# Design review: a nanobody against ParE

The starting design is a 121-residue nanobody (VHH) that sets all three CDR loops against a largely helical face of its target, the plasmid stabilization system protein ParE.

Target sequence: MSNLAFELDDAAEAEFYDIIEYYKQFDKELSLDFVKEFDDAVQRLMKFPKAGHPYLHQTQRIFLNRFPYAIVYKLYRDELIVVFAIMHMRRKPDYWEKRLNP

Starting design: QVQLVESGGGLVQAGGSLRLSCTASGYIRDIIIWAWYRQAPGKERELVAAILSSYIKFYADSVKGRFTISRDNTKNTVSLQMDSLKPEDTAVYYCNAELDADSGGGGDEFWGQGTQVTVSS

In silico complex, binder last:
Amino acid sequence: MSNLAFELDDAAEAEFYDIIEYYKQFDKELSLDFVKEFDDAVQRLMKFPKAGHPYLHQTQRIFLNRFPYAIVYKLYRDELIVVFAIMHMRRKPDYWEKRLNP
Amino acid sequence: QVQLVESGGGLVQAGGSLRLSCTASGYIRDIIIWAWYRQAPGKERELVAAILSSYIKFYADSVKGRFTISRDNTKNTVSLQMDSLKPEDTAVYYCNAELDADSGGGGDEFWGQGTQVTVSS
């Protein structure tokens, strides 16, 4: 039985929407593929919250397969996952840092 | 071909609640995005809510805090719980599904026939 909660930072939610719109302009199927892969990744993350790779500022990250993005998240007290960024691999590694302490 | 069947519309007094449901039938593929739209007479159709993932949902500002979208993947069903209804919510509500494309095409999009929601003062 899992009582793990999930939150998506407002800025990360905006990133999710922006990525979908970016791919939709080329091919609606690509945008749907991104959505499916993101959803699968979050589902795996929620099942195995400690399996992500250690990253900056005591966060963890997991990578998407087909898309150049990583999900940057933090696990609080084995009770809450907050996703702080859906980070393009070319972005500055800690551009999302201030989202940790808004 | 996929068919979307809506249910749960009707007449309700202001402050009341309704639950809309939409079920996909026919040739079923992975539904990626569920959405509810509405259209009032003389107005453009507007997005009300979408569920893009079990963890990512969108709501129009006019319904935030009052409406809740949910999905049941085992039944290929999306629901919209509508609470604290207002006369301004009166419209035909349409469910919309975007499916994973099989080989050879872009994503498929399907619309329900619509269900009337009328909120009396």
């Amino acid at each position: 039985m899992s009582n793990l909660a999930f939150e998506l930072d407002d800025a990360a939610e905006a990133e999710f929407y922006d990525i979908i719109e970016y791919y939709k302009q080329f091919d609606k199927e690509l945008s749907l593929d991104f959505v499916k892969e993101f959803d699968d990744a979050v589902q795996r993350l929620m099942k195995f919250p400690k399996a992500g790779h250690p990253y900056l500022h005591q966060t963890q990250r997991i990578f998407l397969n087909r898309f150049p993005y990583a999900i940057v998240y933090k696990l609080y007290r084995d009770e809450l996952i907050v996703v702080f960024a859906i980070m393009h691999m070319r972005r500055k590694p800690d551009y999302w840092e201030k989202r940790l302490n808004p | 071909q996929v068919q979307l069947v809506e249910s749960g519309g009707g007449l309700v007094q202001a402050g009341g609640s309704l639950r809309l449901s939409c079920t996909a039938s026919g040739y079923i593929r992975d539904i990626i995005i569920w959405a509810w739209y509405r259209q009032a007479p003389g107005k453009e159709r507007e997005l009300v809510a979408a569920i893009l993932s079990s963890y990512i949902k969108f709501y129009a500002d006019s319904v935030k805090g009052r409406f809740t979208i949910s999905r049941d993947n085992t039944k290929n069903t999306v629901s919209l719980q509508m609470d604290s209804l207002k006369p301004e919510d009166t419209a035909v509500y349409y469910c919309n599904a975007e499916l994973d494309a099989d080989s050879g095409g872009g994503g498929d999009e399907f619309w329900g026939q619509g269900t009337q929601v009328t909120v009396s003062s």

Every structure and binding outcome described here is computed rather than measured. Numbering runs sequentially along each chain, not by an antibody scheme, and residues belong to the binder unless marked as the target's.

In CDR1, I32 and I33 rest on target L32 and V35, with I32 also reaching target K36. In CDR2, S53 hydrogen-bonds to target D39, while L52, Y55 and I56 cover a hydrophobic patch of target F6, F16, F38, V42 and M46. CDR3 is acidic: E98 and E109 form salt bridges with target K28, and D100 with target K36.

## 1. W34→M and S53→P

W34 makes no lasting contact with ParE, while S53 hydrogen-bonds to target D39. With both substitutions, the binder is predicted to grip the target better, and this design becomes the current lead.

M34 also stays off the target. P53 lies against target D39, and S54 now hydrogen-bonds to that aspartate through backbone and side chain while touching target Q43. Y55 leaves target F6 and M46. Proline may shape the loop to present S54, though neither substitution is tested alone.

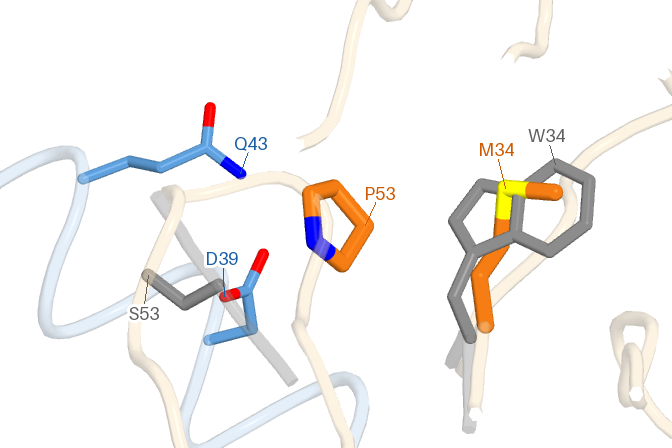
S53→P and W34→M with target D39 and Q43, the old binder laid onto the new pose, showing old side chains in gray, new ones in orange and target residues in blue. In every panel, a dashed line is a polar contact in that particular model; some don't hold up in repeat predictions, and the text doesn't count them.

## 2. E98→Q

E98 in CDR3 pairs with target K28 and leans on target L32. Were the binder to take on E98→Q, the predicted result would be an improvement in binding, so the substitution is carried forward.

Q98 keeps the contact with target L32 and gives up the salt bridge. Since E109 already pairs with target K28, shedding negative charge near an acidic helix may be worth more than that bridge.

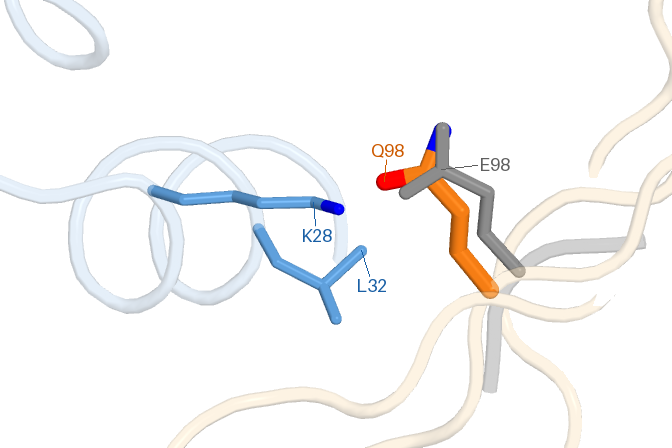
E98→Q beside target K28 and L32.

## 3. D100→L

In the current lead, D100 touches target K36 but sits close to the like charge of target D33. After D100→L, the modelled binder likely binds tighter, and it takes over as the lead.

L100 settles against target E29, L32 and D33, while A101 loses touch with target E29. Leucine plausibly both removes a repulsion and adds nonpolar contact along the helix.

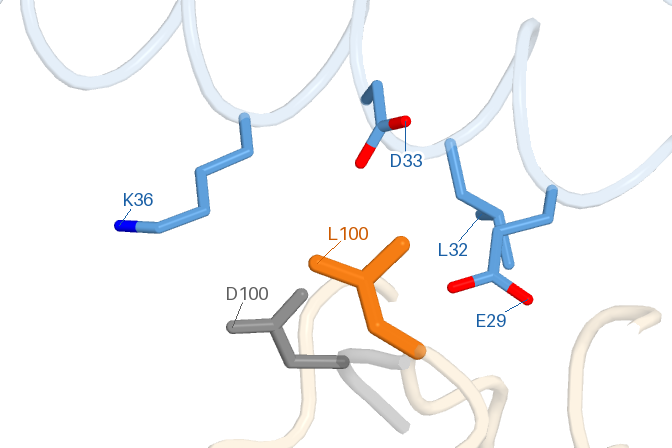
D100→L among target E29, L32, D33 and K36.

## 4. Y55→Q, I56→V and A101→R

By now Y55 has no stable partner, I56 contacts target F6, F38 and V42, and A101 only grazes target E29. With these substitutions, the binder is expected to grip the target better, and all three are kept.

Q55 remains free, and R101 makes a backbone hydrogen bond to target E29. V56 holds target F6 and V42, while L52 picks up target F38 and S54 reaches target V42. The smaller valine may let CDR2 seat more closely, and arginine suits the acidic surroundings, but their shares cannot be separated.

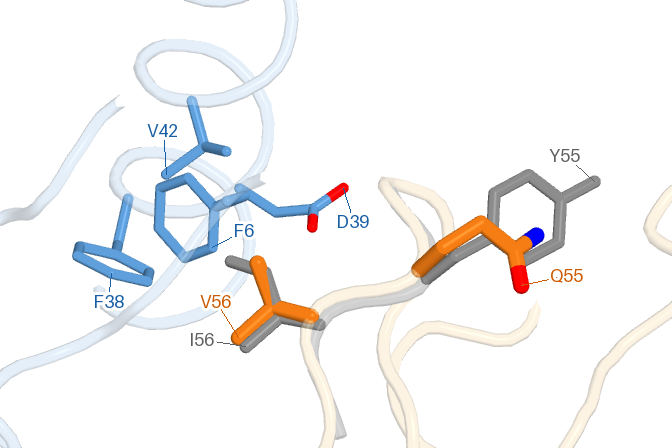
I56→V and Y55→Q with target F6, F38, D39 and V42.

## 5. I33→M

I33 in CDR1 rests on target L32 and V35. Were the binder to adopt I33→M, the computed result would be a loss of binding, so isoleucine stays.

M33 retains only target V35. L100 comes away from target E29 and D33, and R101 loses its backbone hydrogen bond. Elsewhere, Y59 gains a backbone hydrogen bond to target E13, and framework K64 forms salt bridges with target D10 and E13. This suggests that the binder tilts at the expense of CDR3.

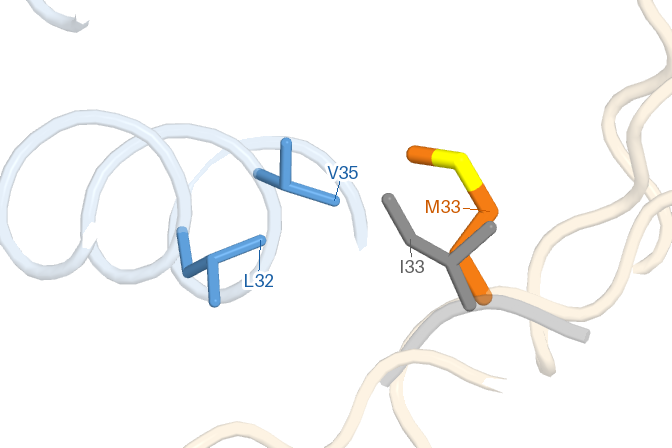
I33→M next to target L32 and V35.

## 6. L100→F

L100 lies along target E29, L32 and D33. After L100→F, the binder is predicted to bind more loosely, and the current lead stands.

F100 contacts target D33 and K36 instead, and R101 trades its backbone hydrogen bond to target E29 for a salt bridge with target D33. The ring seems too bulky for leucine's place beside target L32.

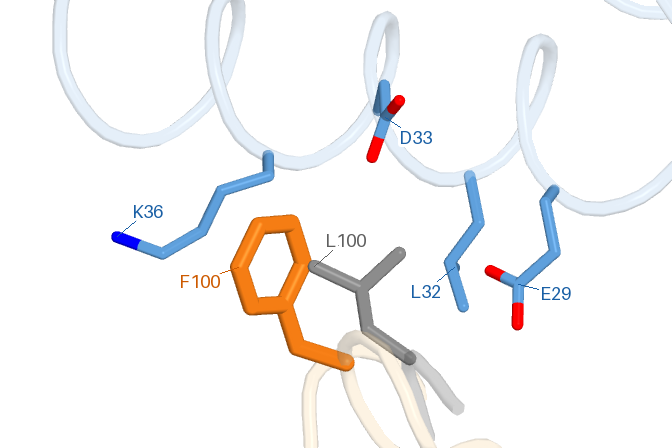
L100→F with target E29, L32, D33 and K36.

## 7. S54→G and D108→I

S54 hydrogen-bonds to target D39 and touches target V42 and Q43, while D108 in CDR3 sits near the like-charged target E29. With this pair, the modelled binder grips the target far worse, and neither is kept.

No reliable binding pose emerges, so new contacts cannot be assigned. Glycine removes the serine hydroxyl and loosens the backbone, which is a plausible cause, although D108→I may contribute.

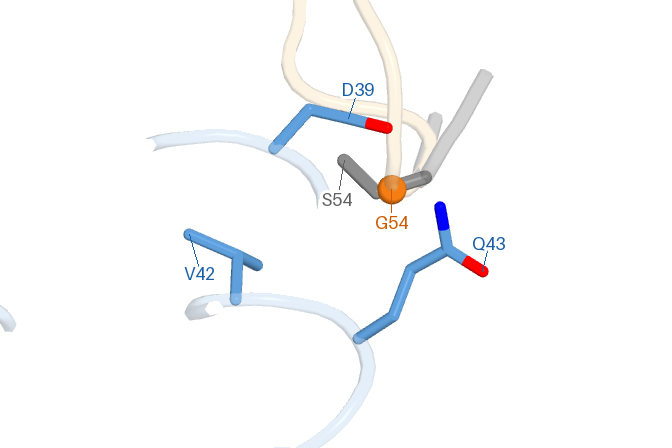
S54→G with target D39, V42 and Q43, the variant laid onto the earlier design's pose.

## 8. V56→W and E109→W

V56 sits against target F6 and V42, and E109 forms a salt bridge with target K28. Were the binder to take on both tryptophans, the expected result would be a large loss of binding. The current lead is unchanged.

The binder can no longer be placed with confidence. Crowding at position 56, loss of the charge pair at 109, or both could be responsible.

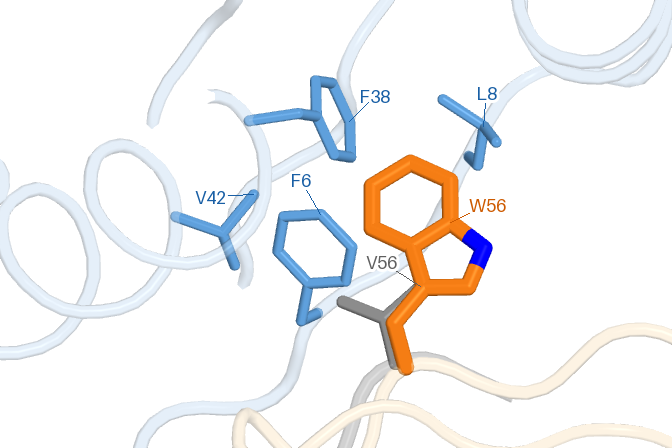
V56→W with target F6, L8, F38 and V42.

## 9. S54→K and V56→L

S54 ties CDR2 to target D39, and nearby V56 covers target F6 and V42. After these substitutions, the modelled binder likely binds far more loosely, and the design is set aside.

Its position on ParE is uncertain. Lysine might seem a good partner for an aspartate, but it is probably too long to reproduce serine's close hydrogen bonding. Leucine may also fit poorly at 56.

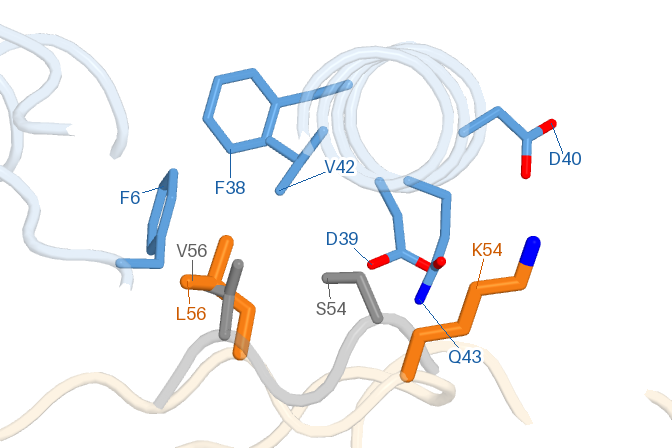
S54→K and V56→L with target F6, F38, D39, D40, V42 and Q43.

## 10. L52→I

L52 in CDR2 nestles against target V35, F38 and D39. With L52→I, the binder is predicted to grip the target worse, so leucine remains.

I52 keeps target F38 and D39 but misses target V35, and L100 loses target E29. Y59 and K64 gain the same polar contacts as in design 5, again without a net benefit. Since the two side chains are isomers, the position of the branch probably matters.

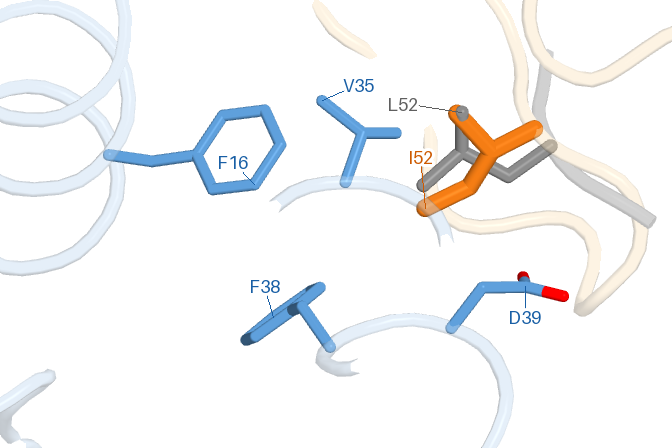
L52→I among target F16, V35, F38 and D39.

## 11. F58→Y

F58 in CDR2 spans target L8, E13, F16 and Y17. Were the binder to take on F58→Y, the predicted result would be a large loss of binding, and the lead keeps phenylalanine.

Y58 touches only target E13 and Y17. L52 reaches target F16, and Y59 and K64 engage target E13, while L100 leaves target E29. The added hydroxyl is likely hard to bury, displacing the ring from target L8 and F16.

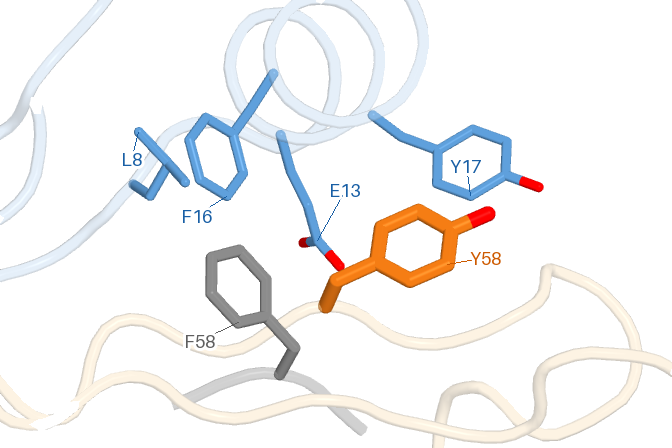
F58→Y with target L8, E13, F16 and Y17.

## 12. L52→R

L52 contacts the hydrophobic target V35 and F38 as well as the acidic target D39. After L52→R, the binder is expected to bind far more loosely, and the substitution is dropped.

The prediction yields no dependable arrangement of the complex. Burying a long, charged side chain here probably costs more than pairing with target D39 could repay.

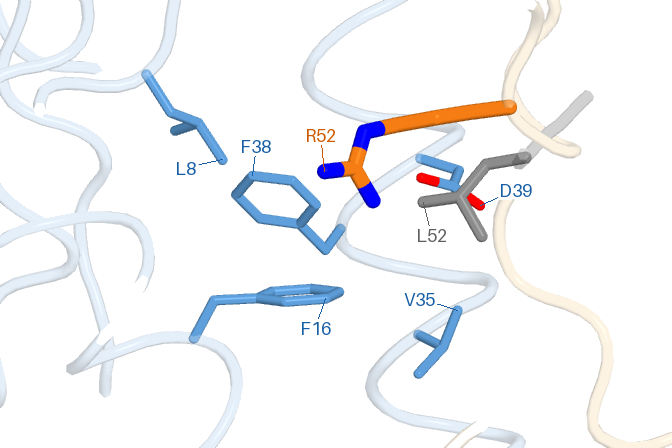
L52→R with target L8, F16, V35, F38 and D39.

## 13. G107→P

G107 lies in CDR3 without a consistent target contact. With G107→P, the modelled binder grips the target about the same, and the current lead is retained.

P107 is likewise off the interface. S54 slips from target V42, and L100 and R101 lose contacts with target E29. The unchanged outcome suggests that these particular contacts are dispensable, or that a stiffer loop offsets their loss.

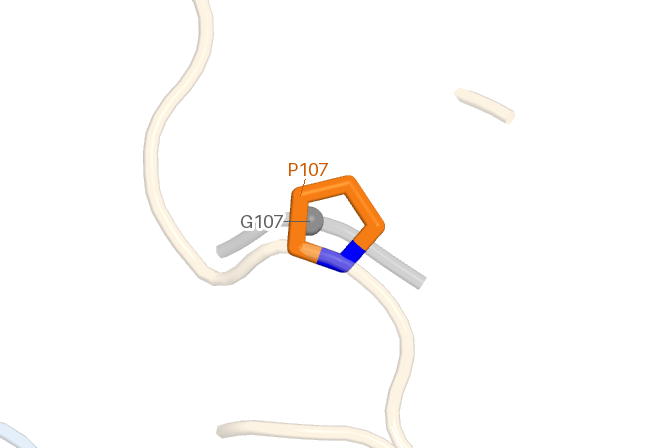
G107→P, with no target residue close enough to be drawn.

## 14. F58→V

The F58 ring covers target L8, E13, F16 and Y17. Were the binder to adopt F58→V, the computed result would be a loss of binding, so it is not carried forward.

V58 holds target E13 and F16 but falls short of target L8 and Y17. Neighbors partly fill in: L47 meets target Y17, L52 target F16, and V56 target F38. Valine seems too small, although it costs less than tyrosine. Both replacements lose target L8.

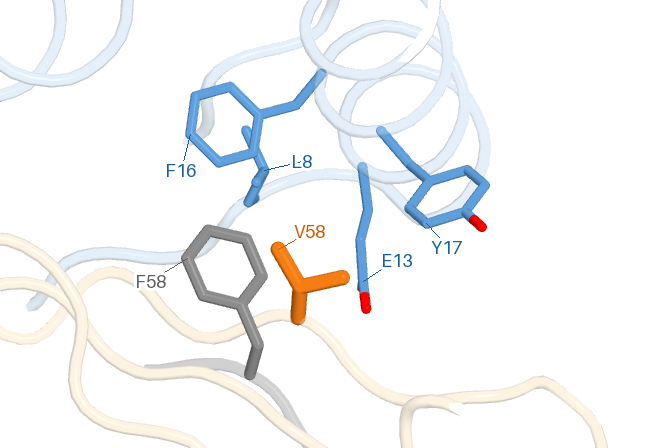
F58→V beside target L8, E13, F16 and Y17.

## 15. I33→L, P53→N and R101→N

I33 touches target L32 and V35, P53 rests on target D39, and R101 makes a backbone hydrogen bond to target E29. After all three substitutions, the modelled binder likely binds far more loosely, and none is kept.

N53 gains a backbone hydrogen bond to target D39, and K64 pairs with target E13. However, L33 only brushes target V35, N101 has no stable partner, and L100 lifts off target E29, L32 and D33. Release of this stretch of helix likely explains the loss, though no single substitution can be blamed.

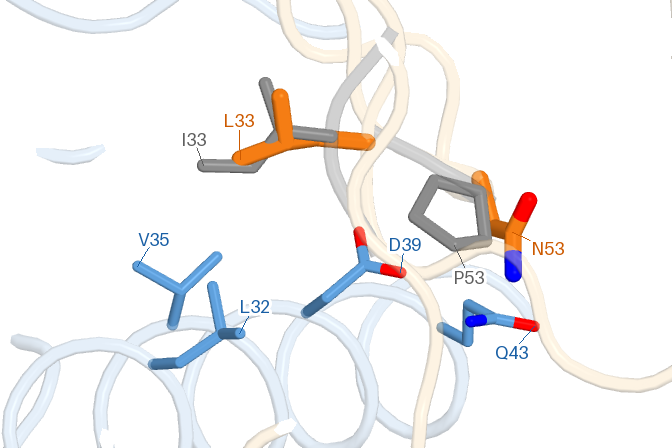
P53→N and I33→L with target L32, V35, D39 and Q43.

## 16. I32→L and D108→N

I32 contacts target V35 and K36, and D108 sits near the negative charge of target E29. With both substitutions, the binder is predicted to grip the target better, and this design becomes the current lead.

Binder L32 keeps those contacts and adds target L32, while N108 lightly touches target K28 and L32. Q98 gains a hydrogen bond to target K28, and salt bridges form from K64 to target D10 and from R101 to target D33. I33 gives up target L32, and L100 gives up target E29 and D33. Better CDR1 packing, relief of repulsion, or both may account for the gain.

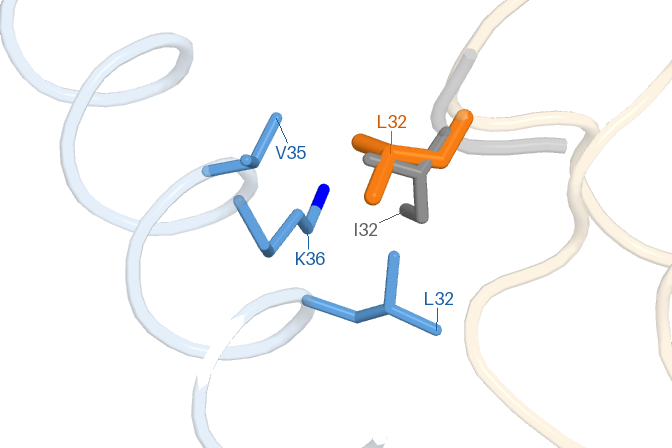
Binder I32→L with target L32, V35 and K36.

## 17. I28→T, D102→S and G105→P

I28 in CDR1 and D102 and G105 in CDR3 all lack persistent target contacts. Were the binder to take on these substitutions, the expected result would be essentially no change in binding, so the lead stays as it is.

T28 and P105 remain free. S102 makes a backbone hydrogen bond to target E29, and N108 bonds to the same residue and settles on target L32. Meanwhile Q98 loses target K28 and L32, and K64 loses target D10. Gains and losses appear to cancel.

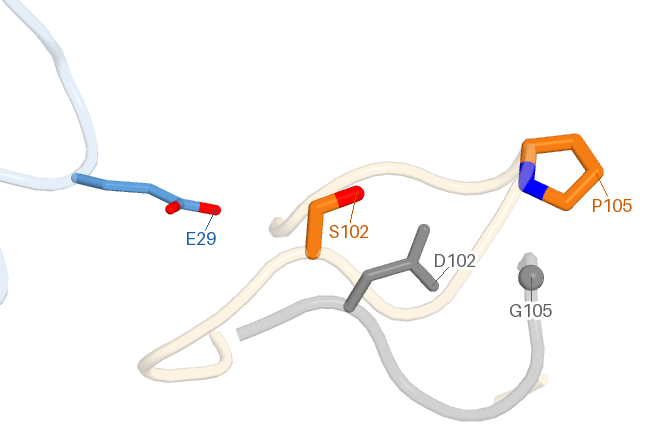
D102→S and G105→P with target E29.

## 18. L32→G, V56→A and L99→F

Binder L32 covers target L32, V35 and K36, V56 meets target F6 and V42, and L99 just skims target L32. After these substitutions, the binder is predicted to bind far more loosely, and the design is discarded.

No trustworthy pose is found. Trimming hydrophobic side chains from both CDR1 and CDR2 is a likely cause, but the larger F99 could also disturb CDR3.

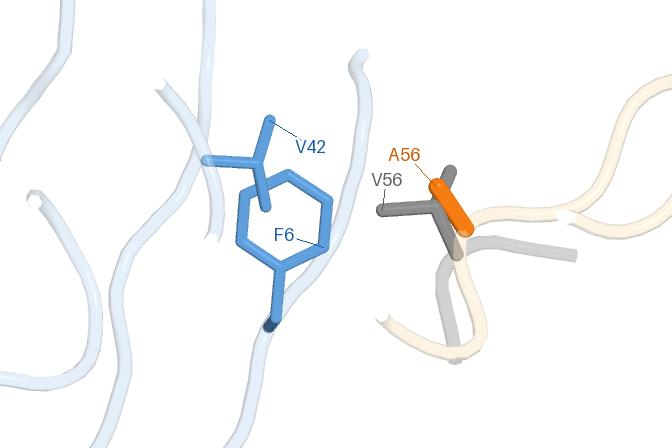
V56→A with target F6 and V42.

## 19. L52→K and F58→L

L52 lies on target V35, F38 and D39, and F58 on target L8, E13, F16 and Y17. With this pair, the modelled binder grips the target far worse, and the current lead holds.

The placement is too uncertain to read contacts from. The result agrees with the single substitutions at these sites, where charge at 52 and a smaller side chain at 58 each fare poorly, so both may contribute.

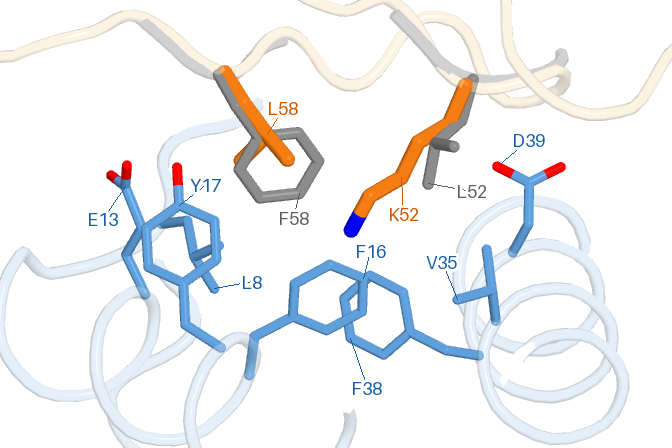
F58→L and L52→K with target L8, E13, F16, Y17, V35, F38 and D39, the variant laid onto the earlier design's pose.

## The final design

The best overall is design 16, which carries I32→L, W34→M, S53→P, Y55→Q, I56→V, E98→Q, D100→L, A101→R and D108→N. It is predicted to bind far better than the starting design, and its interface is modelled with confidence.

Final sequence: QVQLVESGGGLVQAGGSLRLSCTASGYIRDILIMAWYRQAPGKERELVAAILPSQVKFYADSVKGRFTISRDNTKNTVSLQMDSLKPEDTAVYYCNAQLLRDSGGGGNEFWGQGTQVTVSS

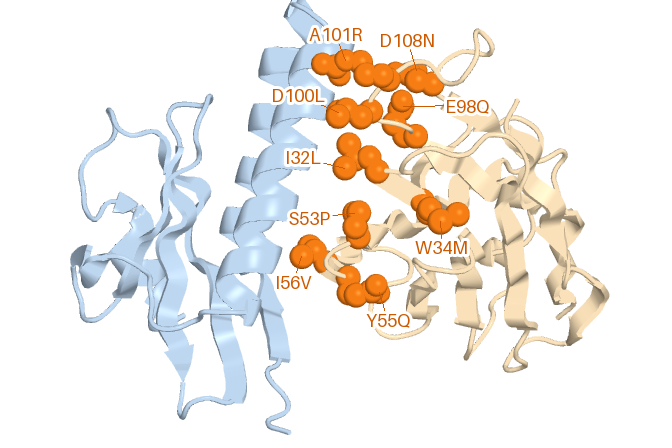
The whole final complex, with the target in pale blue, the binder in pale orange and side chains that differ from the start as orange spheres.

## What this target wants from a binder

The predictions favor a closely fitted hydrophobic center. In CDR2, that means leucine at 52 against target V35 and F38, and phenylalanine at 58 across target L8, F16 and Y17. In CDR1, it means isoleucine at 33 on target V35. Even conservative replacements fare worse at these positions. Valine at 56, over target F6 and V42, and leucine at 32 complete the surface, while P53 and S54 present a small hydrogen-bonding group to target D39. The evidence for these last four comes only from combined substitutions.

In CDR3, the predictions favor less negative charge facing target E29 and D33. Glutamine at 98 and leucine at 100 each help alone, and R101 and N108 belong to improved combinations. E109 keeps its salt bridge with target K28. The K64 salt bridges to target D10 and E13 look secondary, since they also appear in poorer designs, and positions 28, 102, 105 and 107 tolerate the changes tried.

The predictions argue against charge or altered branching at 52, a hydroxyl or a smaller side chain at 58, methionine at 33 and phenylalanine at 100. With less certainty, they also discourage replacing S54 or E109, or sharply changing side-chain size at 32 or 56.